Researcher: The target is a DUF3846 domain-containing protein from unclassified Caudoviricetes: MTNRLAVLLRTDGTLDQIDLGKTDRQALDALYSAIGCSAVDMIAIAPNLHLWVDDEALLDQDFTVDDEGRVTASAAVPNRYAGAIVTAVTQSILGQELYGNVVFTAGADEEGNTMGLRSDFVGTLEGWVAKIQPLLDDEEG

The starting design is an 85-residue minibinder: SSPYSIKEIAEALREYGALKILEKAGNNIEMVIELLKPLVERFKGSPVERQFKDLLKGAQSDDPFERGFVFVVLNLAKQRIEREQ

Predicted structure:
Amino acid sequence: MTNRLAVLLRTDGTLDQIDLGKTDRQALDALYSAIGCSAVDMIAIAPNLHLWVDDEALLDQDFTVDDEGRVTASAAVPNRYAGAIVTAVTQSILGQELYGNVVFTAGADEEGNTMGLRSDFVGTLEGWVAKIQPLLDDEEG
Amino acid sequence: SSPYSIKEIAEALREYGALKILEKAGNNIEMVIELLKPLVERFKGSPVERQFKDLLKGAQSDDPFERGFVFVVLNLAKQRIEREQ
Repeated sequence: MTNRLAVLLRTDGTLDQIDLGKTDRQALDALYSAIGCSAVDMIAIAPNLHLWVDDEALLDQDFTVDDEGRVTASAAVPNRYAGAIVTAVTQSILGQELYGNVVFTAGADEEGNTMGLRSDFVGTLEGWVAKIQPLLDDEEG
Repeated sequence: SSPYSIKEIAEALREYGALKILEKAGNNIEMVIELLKPLVERFKGSPVERQFKDLLKGAQSDDPFERGFVFVVLNLAKQRIEREQ
């Protein structure tokens, strides 16, 4: 039985269930391991749906220079699935790019403790990714 | 396979001159609905008509994700227009 359910969404659209454990330390360690970072930020995209990201994800825009000397996009990998889900949930045309692997949790309780997702929400996320994937694949072709 | 072609939608939105309306809509689903209605009529008989009908139906859905998915499609189309300008 999972103590507090969370879901990792990777940049390629794959999902994994993770357990945040019982304590704040266990939750942070799980987030660090899943995302691959040492510090996280939280975005509240709905009252009962929070998104955790690398706190450097929006600032980790390393510049590269192309053969003409122009500054190009960062080497950080955008998470187009996470971006699309945030856009859909927040209903915002002007969403910002998200980078790297991300983790979904529920919202916080009255004491500020991060809650685990309902188990049926995993299927909801799988459905959302499945609907978004062909749209992103079509745009690439 | 996707039921939407971002290329076809973007081309139609650009031809209609919808970029400023999209920017103004932001998170306003009512403005999105009022944009989509004339687009269905403007592109009647073309392949993109069905796609605008589907978006209009989605915007009026009881399912909040279906409503939000309309924003996903329109945002991708908007980004494509911006890249081509």

How does it sit?

Modeller: Mainly through its helix 5. Binder F65, F69, V72 and L76 cover a largely nonpolar helical surface including target A88, W128, L135 and L136, while binder F71 lies against the target's Q91–I93 loop. Binder E66 forms a salt bridge with target K131, as do binder R80 and R83 with target E139. All structures and binding effects here are computed and would need experimental confirmation.

Researcher: How is binding affected by the binder replacements L76→I + R80→H?

Modeller: Positively, in the prediction, so this becomes the current lead. I76 keeps leucine's contacts with target L135 and L136. H80 trades the salt bridge to target E139 for a hydrogen bond and close packing. Either replacement could be responsible.

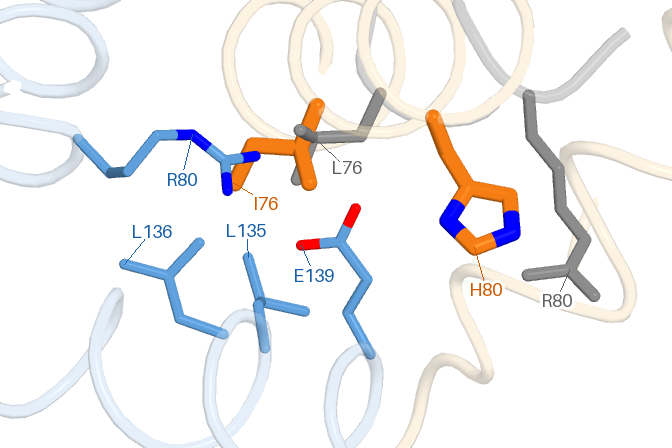
L76→I + R80→H near target L135, L136 and E139, with old side chains gray, new ones orange and target residues blue. These views use one predicted model apiece and draw its polar contacts as dashes; the text counts only contacts that most of the models share.

Researcher: Is F71→Y + K78→N enhancing, neutral or detrimental?

Modeller: Neutral, as modelled, so the lead stays. Y71 still meets target Q91 and S92, exchanging I93 for T87. The shorter N78 loses lysine's hydrogen bond to the target L94 backbone, at no evident net cost.

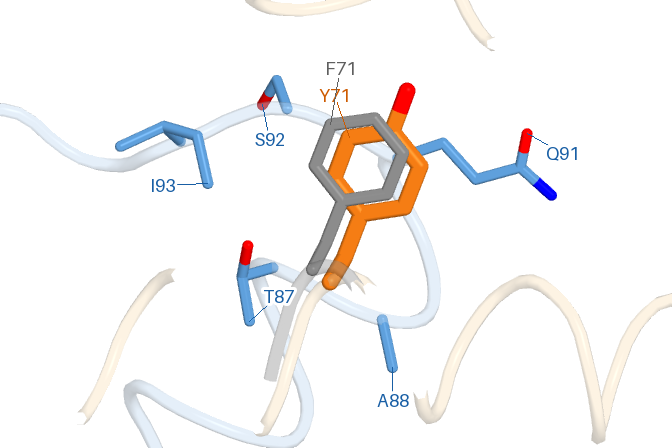
F71→Y beside target T87, Q91, S92 and I93.

Researcher: Does S2→D + R67→Q retain less affinity than the current lead?

Modeller: Yes, less is predicted. Binder S2 rests against target P134 and L135, whereas aspartate only grazes them and D138, perhaps because a negative charge suits neither nonpolar nor acidic neighbours. Binder position 67 only brushes target Q91 either way.

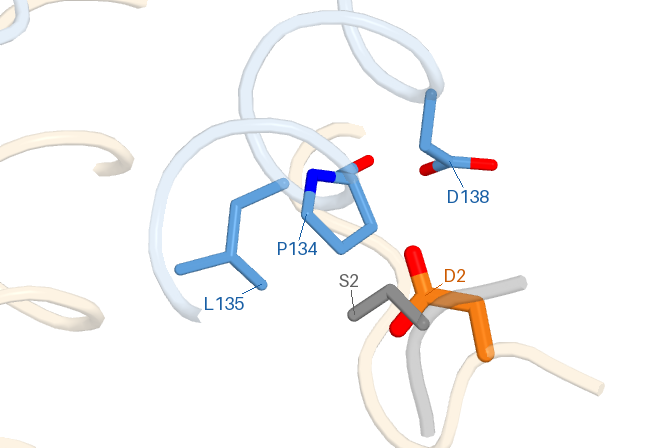
S2→D near target P134, L135 and D138.

Researcher: Say we introduce L22→I + I76→V. Gain, loss or no real change?

Modeller: A predicted loss. I22 sits closer to target I93, and V76 still reaches target L135 and L136, but binder S2, Y4 and F69 lose their packing against L135. The smaller valine may support that patch less well.

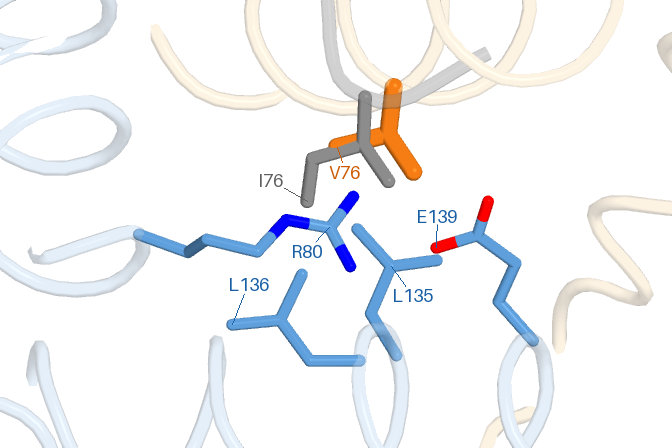
I76→V facing target L135 and L136.

Researcher: After F65→Y + Q79→E, does binding go down?

Modeller: No, it is predicted to rise, and both carry forward. Y65 keeps an aromatic ring against target W128. E79 turns a hydrogen bond with target R80 into a salt bridge, which plausibly outweighs having acidic target E97 nearby, though this step cannot separate the replacements.

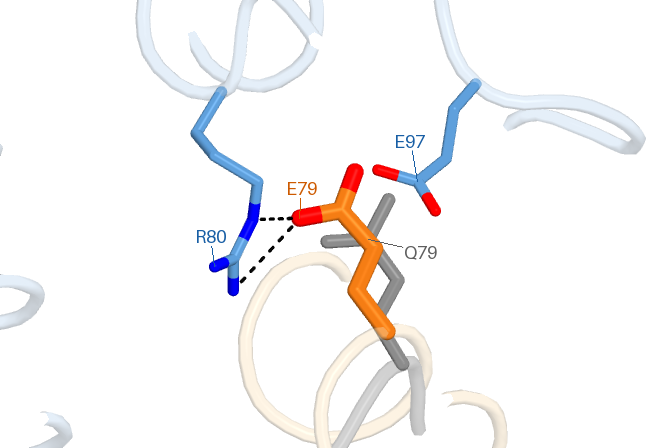
Q79→E with target R80 and E97.

Researcher: Does N75→K + R83→H improve affinity?

Modeller: No, computed affinity is about unchanged, so neither is kept. K75 stays against target T87 and hydrogen-bonds to the backbone of G95 instead of L94. H83 gives up contact with target R80, but also avoids arginine's like-charge pairing there, so the effects may cancel.

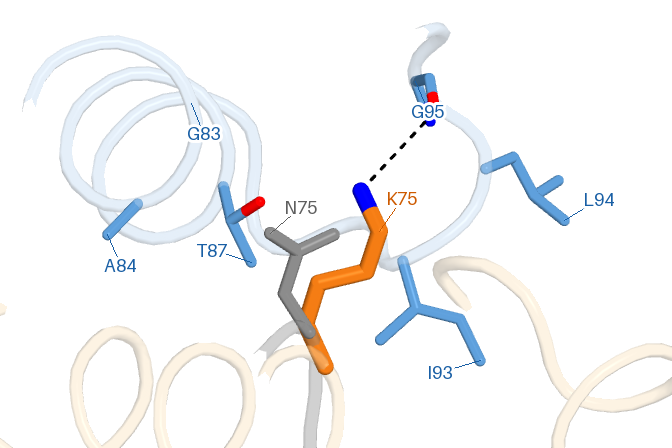
N75→K near target T87, I93, L94 and G95.

Researcher: What does Y4→K + I76→V do to binding?

Modeller: It weakens it greatly in the model. K4 loses tyrosine's light touch on target L135. V76 keeps its partners, but binder N75 and K7 lose hydrogen bonds to the target backbone. Valine is again suspect, although its own contacts don't explain so large a drop.

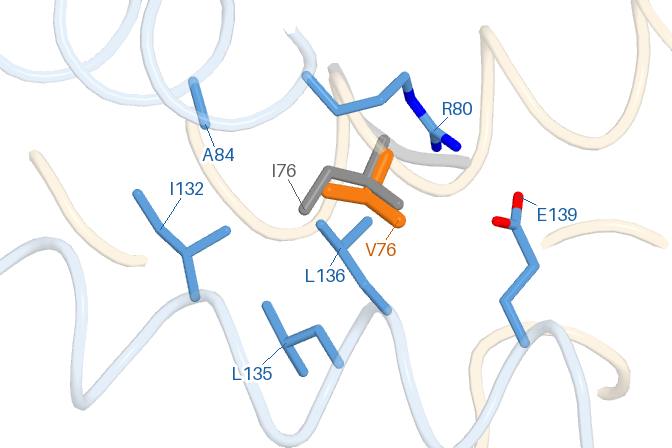
I76→V among target I132, L135 and L136.

Researcher: How would you classify R67→K + E79→D?

Modeller: Detrimental, by prediction. K67 gains contact with target Q91. D79 keeps the salt bridge to target R80, but loses glutamate's packing and lies near both target E97 and E139. A shorter acid may fit this mixed-charge site poorly.

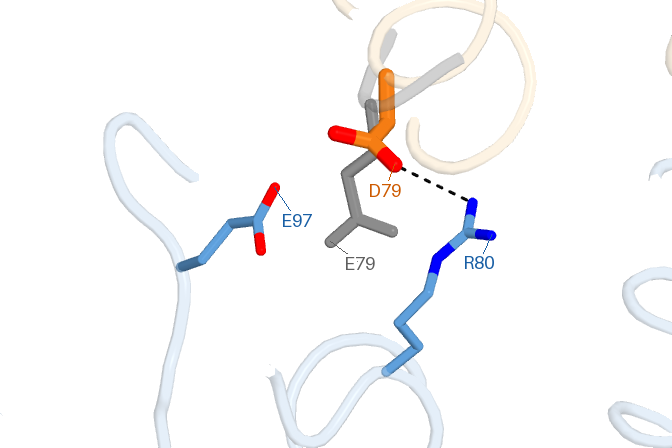
E79→D beside target R80 and E97.

Researcher: Does L22→K + F69→L hold less affinity than the current lead?

Modeller: No, it is expected to hold about the same, and the lead stands. K22 loses a marginal contact with target I93. L69 keeps target W128 and K131 but lets go of L135, which binder Y4 now meets. An aromatic ring seems dispensable at 69.

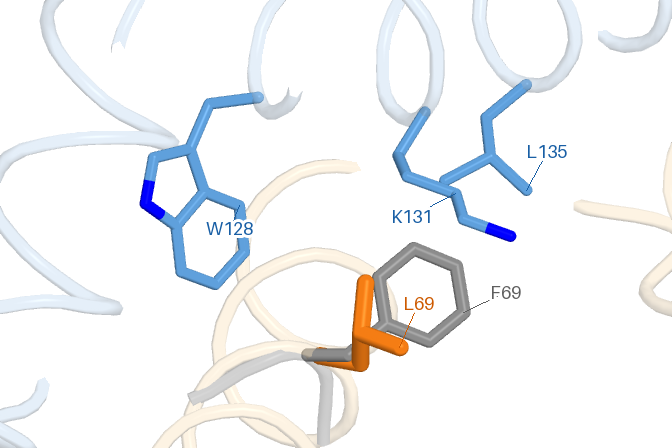
F69→L near target W128, K131 and L135.

Researcher: Suppose we try S1→T + L22→Q. Gain or loss?

Modeller: No real change is predicted, so neither stays. T1, like serine, only skims target P134. Q22 adds a hydrogen bond to the target I93 backbone, but binder N75 loses its bond to target L94, possibly offsetting it.

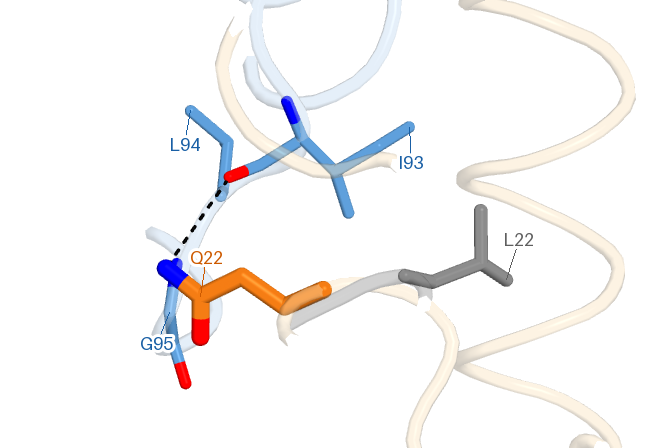
L22→Q beside target I93, L94 and G95.

Researcher: With K7→V + E79→D, does binding fall?

Modeller: Yes, the model has it falling. V7 hardly reaches target E139 and loses lysine's hydrogen bond to the target G141 backbone. D79 now lacks the salt bridge to target R80 while remaining near E97. Both shortened side chains could contribute.

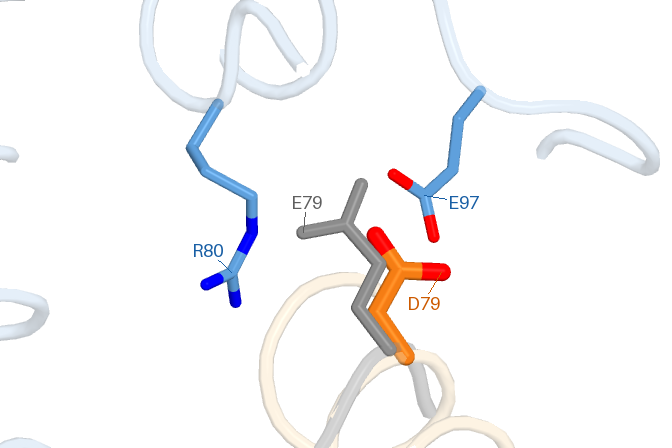
E79→D with target R80 and E97.

Researcher: Is K7→L + R83→Y a gain in affinity?

Modeller: No, it reduces predicted affinity. Y83 lies against target P78, R80 and E97 and hydrogen-bonds to E97. L7 still contacts target E139 but cannot make lysine's bond to G141. Removing positive charges near acidic target residues may cost more than tyrosine adds.

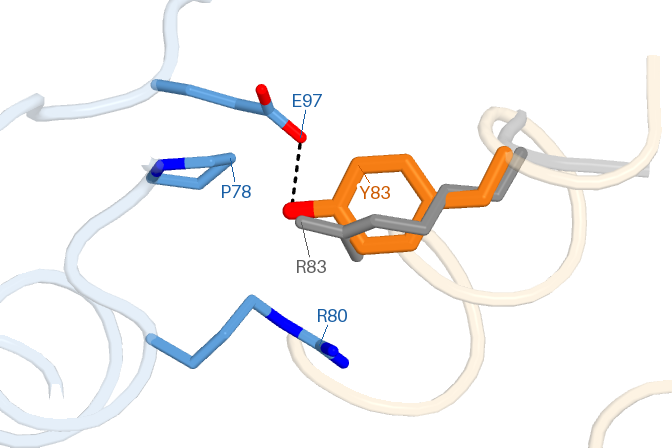
R83→Y near target P78, R80 and E97.

Researcher: How does binding respond to Y65→I + R67→V?

Modeller: Hardly at all in the prediction, so the lead is unchanged. I65 takes over tyrosine's contact with target W128, and V67 settles against target Q91. Nonpolar bulk may be enough at 65.

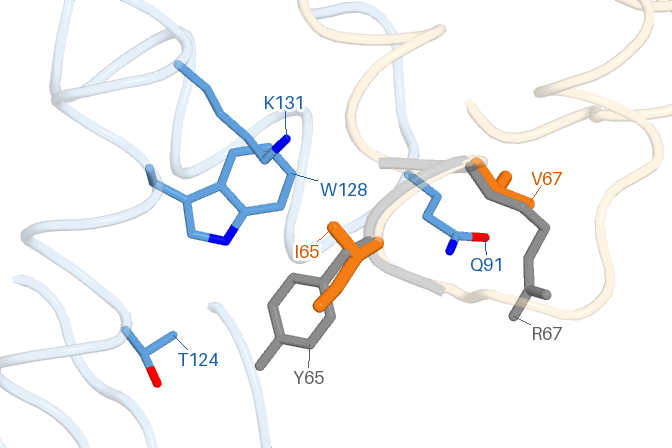
Y65→I + R67→V near target Q91, W128 and K131.

Researcher: Would you call F71→P + K78→R enhancing, neutral or detrimental?

Modeller: Strongly detrimental, as computed. Binder F71 spans target T87, Q91, S92 and I93, while proline only grazes T87 and may distort the helix. R78 loses the bond to the target L94 backbone. Asparagine lost that too without net harm, so proline is the likelier cause.

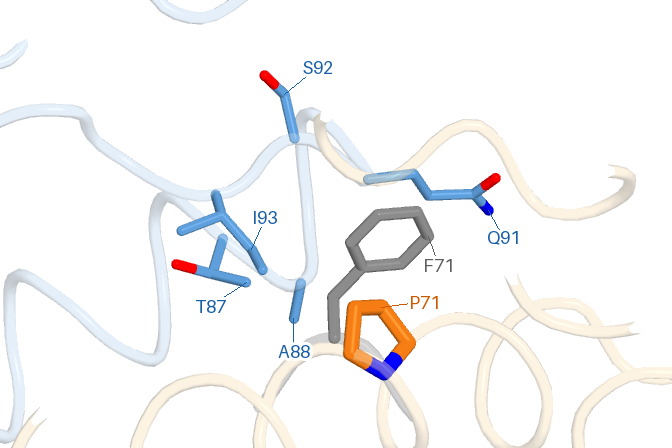
F71→P facing target T87, Q91, S92 and I93.

Researcher: Does G68→A + I76→L retain less affinity?

Modeller: No, more is predicted, making this the current lead. Glycine scarcely reaches target A88, Q91 and W128, whereas alanine's methyl nestles against them and may also steady the helix. The restored L76 keeps target L135 and L136 and adds a backbone hydrogen bond to target R80. The credit can't be divided.

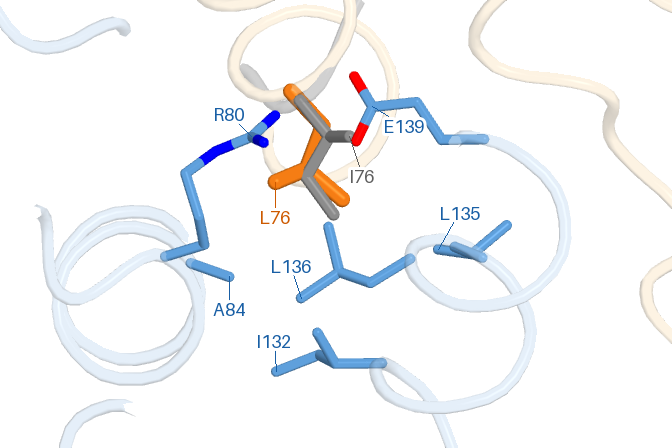
I76→L near target R80, L135 and L136.

Researcher: Say we make A68→G + N75→L. Gain, loss or neither?

Modeller: A modelled loss. G68 gives up the snug fit against target A88, Q91 and W128. L75 touches target T87 and I93, but its nonpolar side chain cannot replace asparagine's hydrogen bonds to T87 and the L94 backbone. Either could matter.

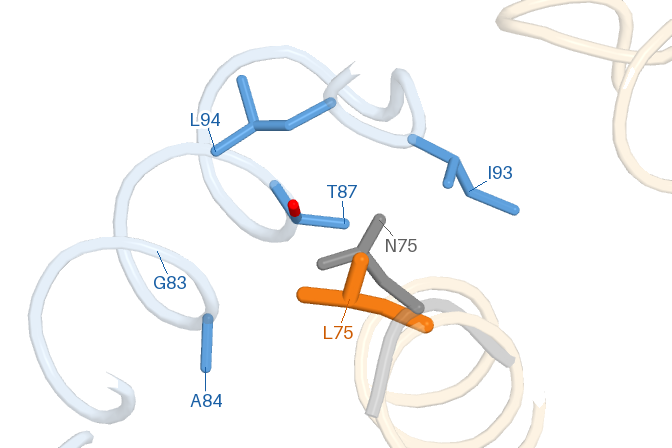
N75→L beside target T87, I93 and L94.

Researcher: Which design comes out best?

Modeller: The one carrying F65→Y + G68→A + Q79→E + R80→H, with leucine back at 76. It is predicted to bind far better than the start, with a confidently modelled interface: SSPYSIKEIAEALREYGALKILEKAGNNIEMVIELLKPLVERFKGSPVERQFKDLLKGAQSDDPYERAFVFVVLNLAKEHIEREQ

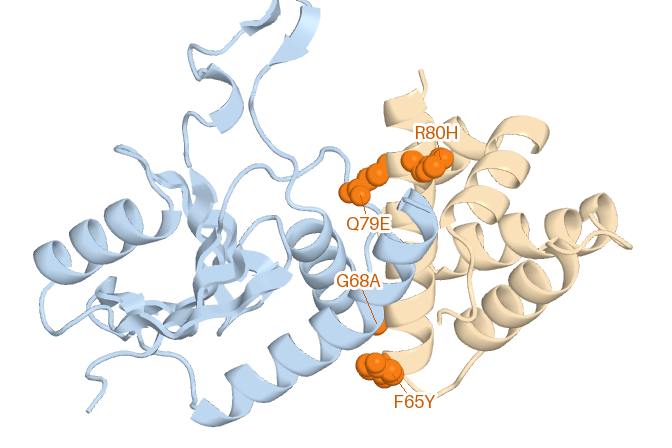
The final complex, with the target pale blue, the binder pale orange and side chains that differ from the start as orange spheres.

Researcher: What does this target want from a binder?

Modeller: The predictions favor a helix with a closely fitted nonpolar face. On the binder, that means alanine at 68 and valine at 72 against target A88, an aromatic at 71 along the target's Q91–I93 loop, and leucine or isoleucine at 76 against target L135 and L136. Binder positions 65 and 69, near target W128 and K131, accept aromatic or aliphatic bulk.

Around that face, they favor polar partners: a hydrogen-bond donor at 75 for the target's loop backbone, glutamate at 79 for target R80, and histidine at 80 for target E139. Since replacements came in pairs, individual preferences remain inferences. The predictions argue most against proline at 71, valine at 76 and aspartate at 79, and more tentatively against an acid at 2 or a nonpolar residue in place of binder K7.